# Antibody changes at a helical site on a Parabacteroides distasonis sigma factor

A tyrosine projects from a helix of the target, a sigma factor from Parabacteroides distasonis, and meets both chains of the starting antibody Fv. All structures and reported effects on binding come from computation rather than experiment.

Target sequence: MGVFVRDIKGLLESVSVDNRGAFERFYNLYYDQVFRFAYYCLGEKEACREVVTDVFFSVWQSRKRLKDIDNIDTYLLFPYVTSLFVFKQGIKT

Starting design: VH: EVQLVESGGGLVQPGRSLKLSCLASGSTSSDFLSKWIRQAPGKGLEWVASIFPDTGETYYADTVKGRFTISRDNARNTLYLQMTSLRSEDTALYYCAAVSHGDVSPLSEFWGPGTVVTVSS VL: EIVLTQSPTTMAASPGEKVTLNCLASSSVAFVTWYQQKSGASPKLWIYGTSRLASGVPNRFSGSGSGTSYSLAISSMEAEDVATYYCLHISIGGIETFGAGTKLELK

A model of the two together, with the target as the first chain:
Amino acid sequence: MGVFVRDIKGLLESVSVDNRGAFERFYNLYYDQVFRFAYYCLGEKEACREVVTDVFFSVWQSRKRLKDIDNIDTYLLFPYVTSLFVFKQGIKT
Amino acid sequence: EVQLVESGGGLVQPGRSLKLSCLASGSTSSDFLSKWIRQAPGKGLEWVASIFPDTGETYYADTVKGRFTISRDNARNTLYLQMTSLRSEDTALYYCAAVSHGDVSPLSEFWGPGTVVTVSS
Amino acid sequence: EIVLTQSPTTMAASPGEKVTLNCLASSSVAFVTWYQQKSGASPKLWIYGTSRLASGVPNRFSGSGSGTSYSLAISSMEAEDVATYYCLHISIGGIETFGAGTKLELK
């Protein structure tokens, strides 16, 4: 059984108009990708869980822009990088 | 310590199919991410495919998309690569690799010794 | 798609010499991963998150960089460091791209 990914544009449009159920589906669809990305950066699962939470929180806060996105992977990169940078600053203290 | 052993490689003609297996043993940790990487003779490393065993999500390099299928049998701790429509450029040593599913450990990645696939007329 | 260009293709260093291997990305990336592969052996994860050493990697190794320019350095070359080193980009979308490698030789 494969992943149902053919309706990503429709999913993003639904999230962009405040559909929380759509956001939950979006979160579940992209969680592992974001986690893996964080894991190869930080190497610690608890740190990764915190970063993933911050990334998706940032996506939700900026959700109005999701309907206009050509490449969701590029869009996820900015809030993820910002969250990793803030997290690395906190770990150093 | 996790040990990975690939098998199923061999000599095949172009256009034929081959199924590779990778058996994981030696650890209580489940894999978070499993992948295949190949290395053509005298060449560098090329990522082929990845799978997240818990969700079944899969990713493929453009060079193999539509021809190769990665899958995982979690009960048997075995990773598979079903290869179809093989071409001479698929000739390589095929490695499996796995990232352990540990909560607080530093990132750990394990590789097998590889299995040779030769595609030649 | 990200292309990683490693330089030099081959490098020789004397024992005790500082070594720097370069990895240039075609556009800005968040981090790179490094692998060491000795002749006849499987690759080993060496450096992740640009600068974090994998388990068992000697402290003479370091990683650095940002944006498009990344490097692996050895503060004092040892015979056991003879290997080919690959950098890897891991995209958030699940795609992985290796550089072509730098072969590090003794002398």

Numbering is sequential along each chain, not by an antibody scheme. The tyrosine is target Tyr40, with Arg36, Phe37 and Tyr39 nearby on the same helix.

## Light-chain I90F

Light-chain Ile90, in CDR-L3, packs against target Tyr40. Given I90F, the binder is predicted to bind far worse than the starting design, and the change is dropped. No reliable pose emerges, so contacts cannot explain the loss.

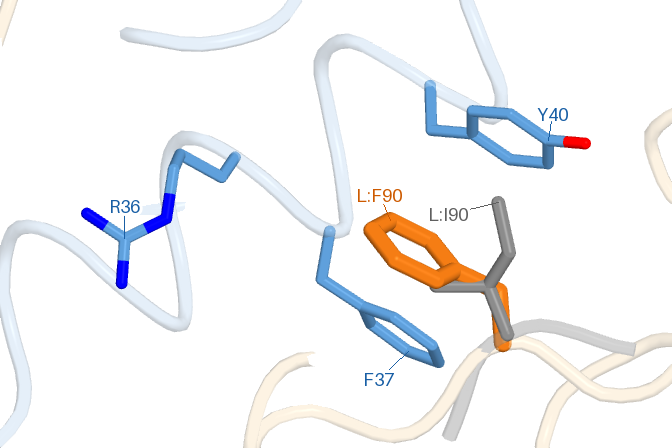
Light-chain I90F beside target Arg36, Phe37 and Tyr40, with the old side chain gray, the new one orange and target residues blue. Dashes in these pictures mark polar contacts in a single prediction; a bond that most other predictions lack is treated as absent in the text.

## Heavy-chain L33D and F52W with light-chain I90F

This candidate combines I90F with changes at heavy-chain Leu33 (CDR-H1), which touches target Arg36, and Phe52 (CDR-H2), which touches Asp32 and Arg36. In the model, the triple mutant looks like an improvement, and it becomes the best design so far.

Heavy-chain Asp33 forms a salt bridge with target Arg36 and a hydrogen bond to Tyr40, while Trp52 keeps its predecessor's contacts. Light-chain Phe90 reaches both Phe37 and Tyr40. Heavy-chain Tyr59 and Glu109 lose their hydrogen bonds to the target. Pairing the arginine with a carboxylate plausibly helps, but no single change can be credited. Evidently the effect of I90F depends on its surroundings.

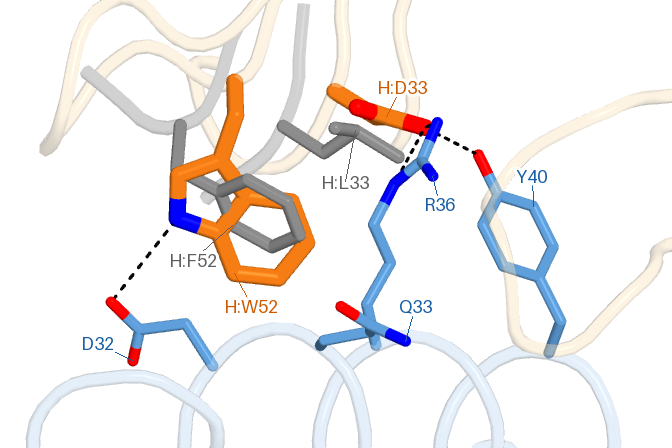
Heavy-chain F52W and L33D with target Asp32, Gln33, Arg36 and Tyr40.

## Heavy-chain H101Y

Heavy-chain His101, in CDR-H3, only grazes target Lys45. Adding H101Y should leave predicted binding about the same, and it is not kept. The tyrosine lies against target Phe35, Tyr39 and Lys45, so broader contact alone appears insufficient.

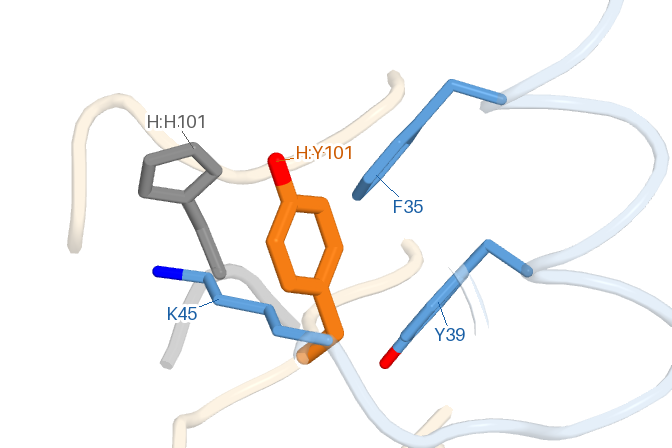
Heavy-chain H101Y near target Phe35, Tyr39 and Lys45, with the old binder laid onto the new pose.

## Heavy-chain F32I

Heavy-chain Phe32, in CDR-H1, has no consistent target contact in the best design so far. F32I is likely a wash in predicted binding and is set aside. The isoleucine reaches target Tyr39 and Lys45, and heavy-chain Trp52 gains Phe35. However, heavy-chain Lys35 stops packing against Tyr40 and Leu107 loses its backbone hydrogen bond with Gly43, so gains and losses may cancel.

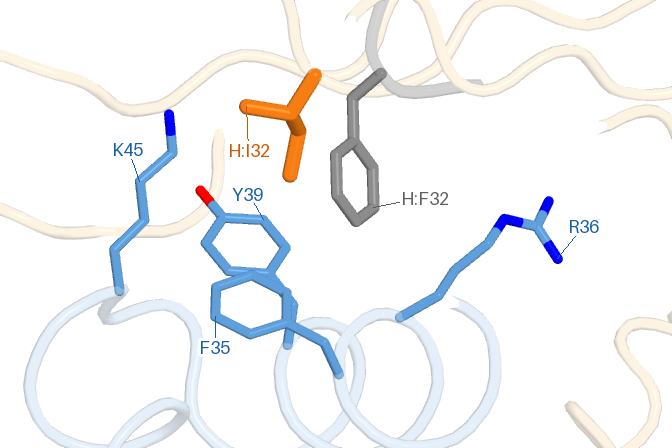
Heavy-chain F32I with target Phe35, Arg36, Tyr39 and Lys45.

## Heavy-chain S100T and D103P with light-chain R52Y

In CDR-H3, heavy-chain Ser100 brushes target Tyr39 and Asp103 forms a salt bridge with Lys45. Light-chain Arg52, in CDR-L2, rests on target Leu42. With all three replaced, the binder is expected to bind far worse, and the candidate is discarded. It has no dependable pose. Proline removes a charge and may distort the loop, but the effects cannot be separated.

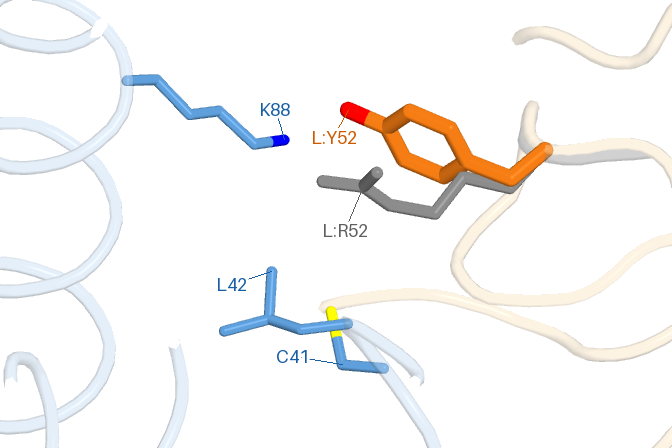
Light-chain R52Y near target Cys41, Leu42 and Lys88, with the variant laid onto the earlier design's pose.

## Heavy-chain D33P

Heavy-chain Asp33 pairs with target Arg36 and hydrogen-bonds to Tyr40. The D33P mutant looks like a large step backward in computed binding, so aspartate stays. The model cannot place this candidate with confidence. Proline can make neither polar interaction and restricts the backbone, and either could account for the loss.

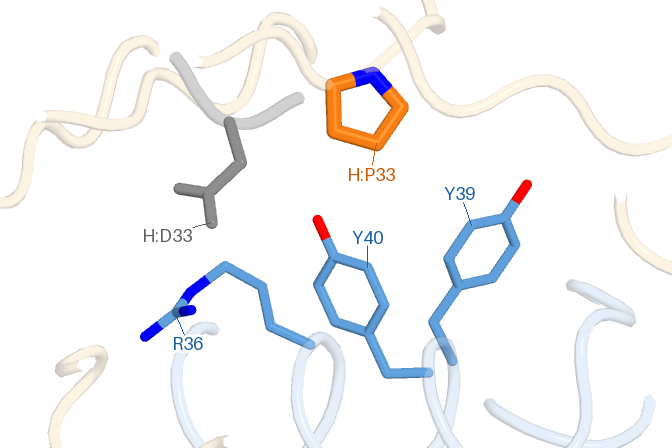
Heavy-chain D33P with target Arg36, Tyr39 and Tyr40.

## Heavy-chain H101I

Here heavy-chain His101, with its marginal contact to target Lys45, becomes isoleucine. Adding H101I is predicted to make binding tighter, and this candidate becomes the best design so far.

The isoleucine packs against target Tyr39 and Lys45, and neighboring heavy-chain Gly102 gains a backbone hydrogen bond to Tyr39. Heavy-chain Trp52 and Thr55 add packing on Phe35 and Asp32 respectively, though Leu107 loses its hydrogen bond with Gly43. A branched aliphatic group may fit the tyrosine ring and the lysine's carbon chain better than histidine or tyrosine does.

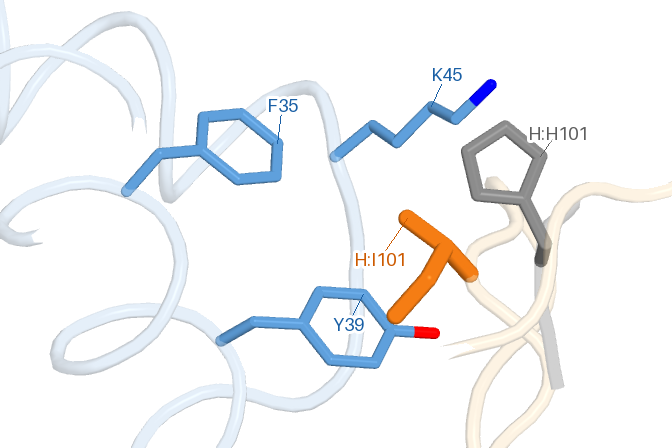
Heavy-chain H101I with target Phe35, Tyr39 and Lys45.

## Light-chain F90L

Light-chain Phe90 now contacts target Arg36, Phe37 and Tyr40. F90L likely makes little difference to predicted binding and is not adopted. Leucine touches the same three residues, suggesting that hydrophobic bulk is enough here without a ring.

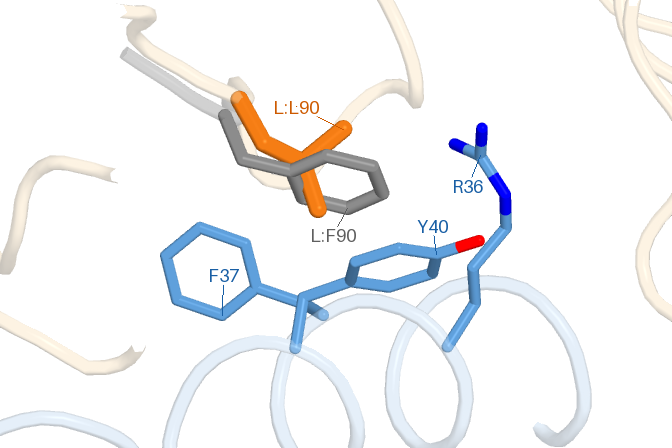
Light-chain F90L with target Arg36, Phe37 and Tyr40.

## Light-chain F90E

The same phenylalanine, nestled against target Arg36, Phe37 and Tyr40, becomes glutamate. With F90E, the binder is predicted to bind far worse, so phenylalanine remains. No credible pose is found. Burying a carboxylate against two aromatic rings is probably costly, despite the nearby arginine.

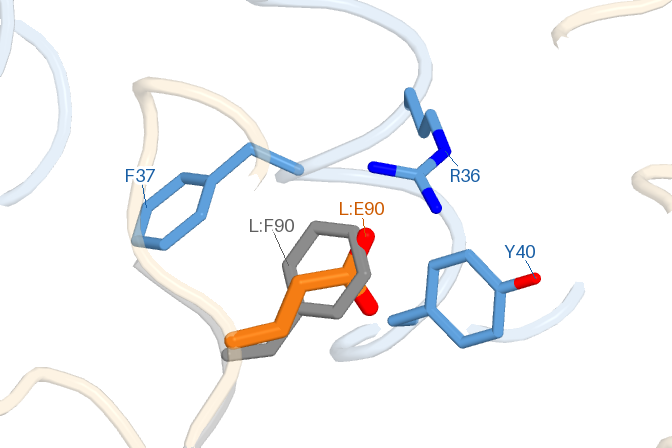
Light-chain F90E near target Arg36, Phe37 and Tyr40, with the variant laid onto the earlier design's pose.

## Light-chain Y48L

Light-chain Tyr48, a framework residue, lightly touches the target from Tyr40 to Gly43. The Y48L mutant looks like a step backward in the model and is rejected.

Leucine keeps the same faint contacts, which therefore do not explain the result. Polar contacts appear elsewhere, but heavy-chain Asp33 loses its packing on target Tyr40, and Val99 its packing on Tyr39. The framework tyrosine may support the neighboring loops.

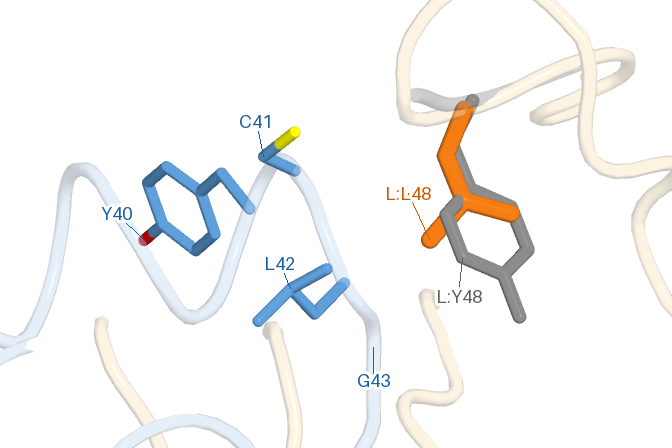
Light-chain Y48L with target Tyr40, Cys41, Leu42 and Gly43.

## Heavy-chain E57L

Heavy-chain Glu57, in CDR-H2, sits close to the like charge of target Asp32. Adding E57L should make no real difference to computed binding, and it is not carried forward. Leucine removes the charge but scarcely reaches Asp32, and heavy-chain Thr55 stops packing there. The repulsion may be minor, or its relief offset.

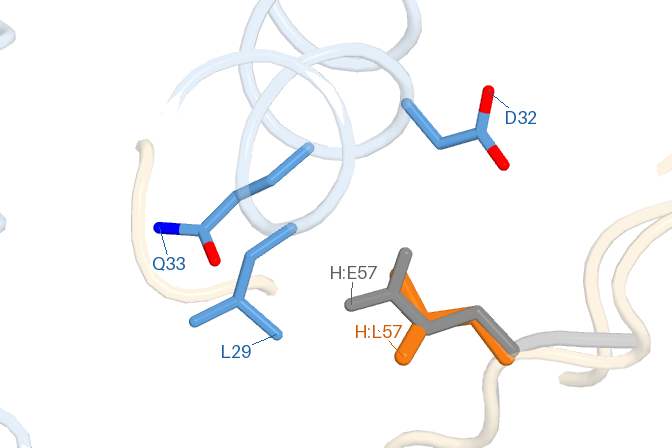
Heavy-chain E57L with target Leu29, Asp32 and Gln33.

## Heavy-chain D33L, V99A and I101H

Heavy-chain Asp33 engages target Arg36 and Tyr40, Val99 in CDR-H3 contacts Tyr39 and Tyr40, and Ile101 contacts Tyr39 and Lys45. Replacing all three is likely a major setback for predicted binding, and none of the changes is kept. The candidate lacks a reliable pose. It undoes two earlier changes and trims a side chain lying against both tyrosines, so the loss could have several sources.

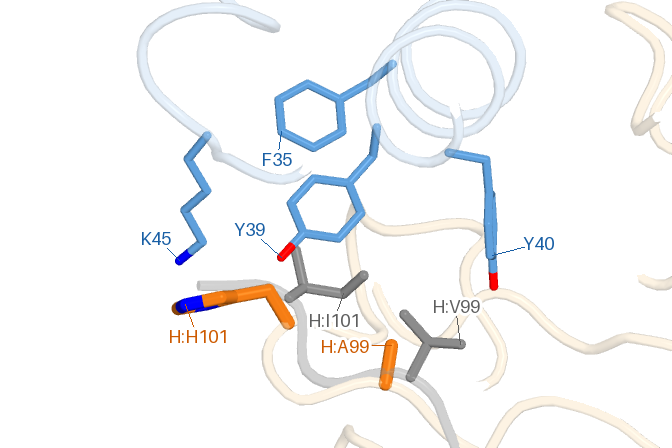
Heavy-chain I101H and V99A near target Phe35, Tyr39, Tyr40 and Lys45, with the variant laid onto the earlier design's pose.

## Heavy-chain V99F with light-chain G94Q and E96D

Heavy-chain Val99 lies against target Tyr39 and Tyr40. In CDR-L3, light-chain Gly94 hydrogen-bonds through its backbone to target Arg36, and Glu96 forms a salt bridge with it. Given these three changes, the binder is expected to bind far worse, and the set is dropped. Its pose is unresolved. Crowding at the tyrosines and a disturbed grip on the arginine are both possible causes.

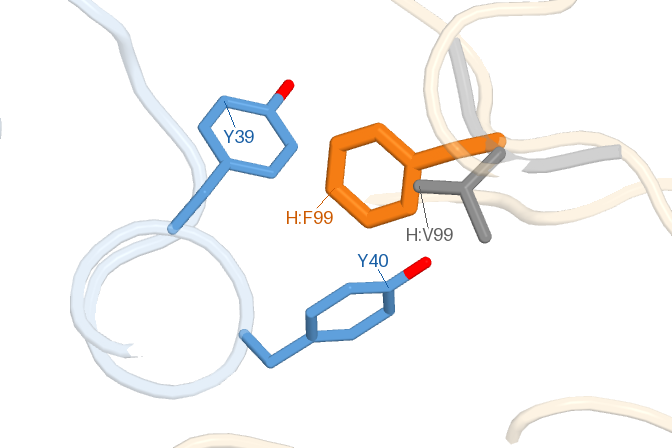
Heavy-chain V99F near target Tyr39 and Tyr40, with the variant laid onto the earlier design's pose.

## Heavy-chain D103E

In the best design so far, heavy-chain Asp103 simply rests against target Lys45. The D103E mutant looks like a wash in the model and is not retained. Glutamate keeps that contact and adds a salt bridge to target Arg49, which may be too exposed to solvent to contribute much.

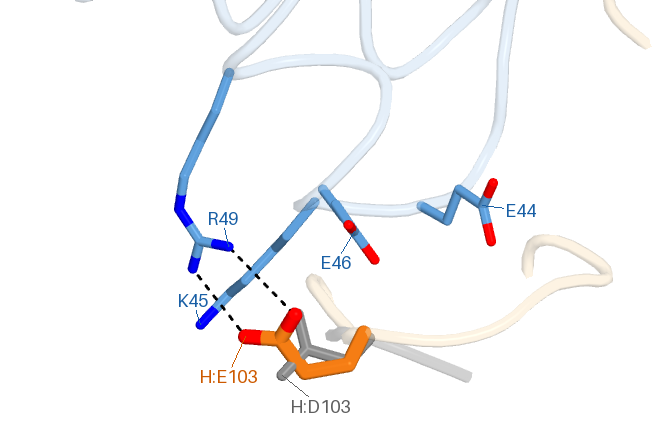
Heavy-chain D103E with target Glu44, Lys45, Glu46 and Arg49.

## Light-chain Y48I, F90Y and S91Y

Light-chain Tyr48 skims target Tyr40 through Gly43, Phe90 contacts Arg36, Phe37 and Tyr40, and Ser91 in CDR-L3 grazes Phe37. Adding these three changes is predicted to weaken binding, and they are rejected.

The new side chains keep similar contacts, but the pose shifts. Heavy-chain Lys35 and Ser50 lose hydrogen bonds to target Tyr40 and Arg36 respectively, and Asp33 stops packing against Tyr40. Heavy-chain Asp54 pairs with Arg36 but also nears the like charge of Asp32. Losing Tyr48 may contribute, as with Y48L, although it is not isolated here.

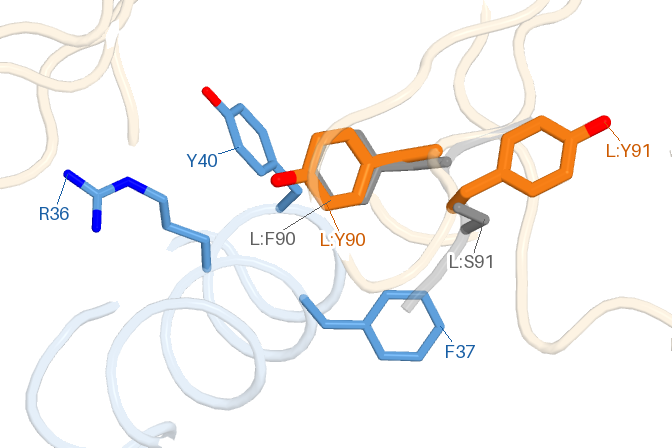
Light-chain F90Y and S91Y with target Arg36, Phe37 and Tyr40.

## Heavy-chain D103N

Heavy-chain Asp103, against target Lys45, becomes its uncharged amide. D103N is likely neutral for predicted binding and is not kept. Asparagine preserves the contact, suggesting, as glutamate does, that charge pairing matters little here.

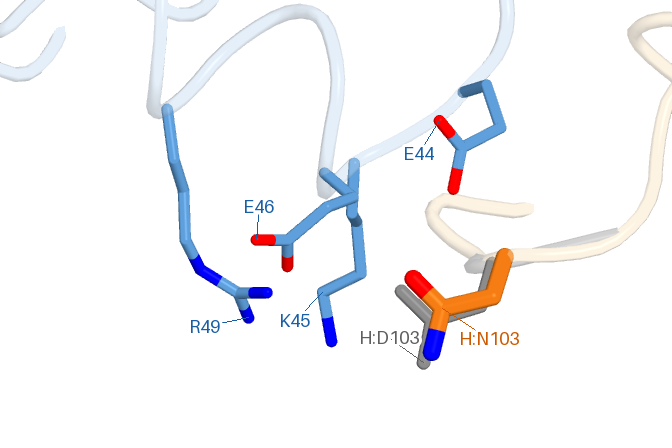
Heavy-chain D103N with target Glu44, Lys45, Glu46 and Arg49.

## What the predictions favor

The best design overall carries heavy-chain L33D, F52W and H101I with light-chain I90F. It is predicted to bind far better than the starting design, and its modelled interface is moderately confident.

Final design: VH: EVQLVESGGGLVQPGRSLKLSCLASGSTSSDFDSKWIRQAPGKGLEWVASIWPDTGETYYADTVKGRFTISRDNARNTLYLQMTSLRSEDTALYYCAAVSIGDVSPLSEFWGPGTVVTVSS VL: EIVLTQSPTTMAASPGEKVTLNCLASSSVAFVTWYQQKSGASPKLWIYGTSRLASGVPNRFSGSGSGTSYSLAISSMEAEDVATYYCLHFSIGGIETFGAGTKLELK

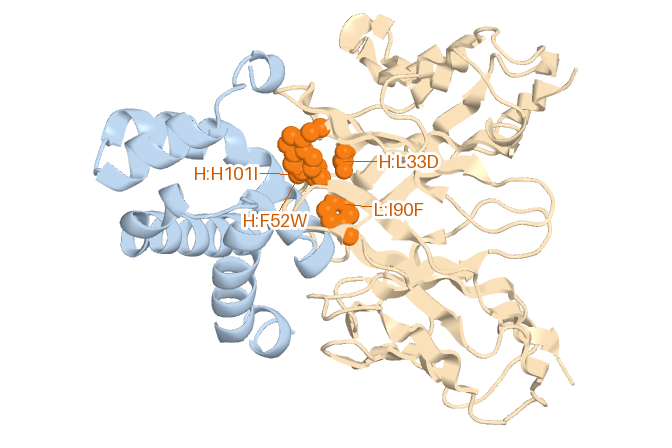
The whole final complex, with the target pale blue, the binder pale orange and side chains that differ from the start as orange spheres.

The predictions favor a binder that surrounds target Arg36 and Tyr40. Carboxylates at heavy-chain 33 and light-chain 96 pair with the arginine, and heavy-chain Trp52 packs against it. Heavy-chain Asp33 and Lys35 hydrogen-bond to the tyrosine.

Around these polar contacts, the models favor nonpolar packing. Light-chain Phe31, with phenylalanine or leucine at light-chain 90, covers target Phe37 and Tyr40. Heavy-chain Val99, Ile101 and Leu107 gather aliphatic side chains around Tyr39. The tested changes at heavy-chain 32, 57 and 103 bring no predicted gain as single substitutions.

The predictions argue against proline at heavy-chain 33, glutamate at light-chain 90 and replacing light-chain Tyr48 with an aliphatic residue. They also favor phenylalanine at light-chain 90 only alongside the accompanying heavy-chain changes.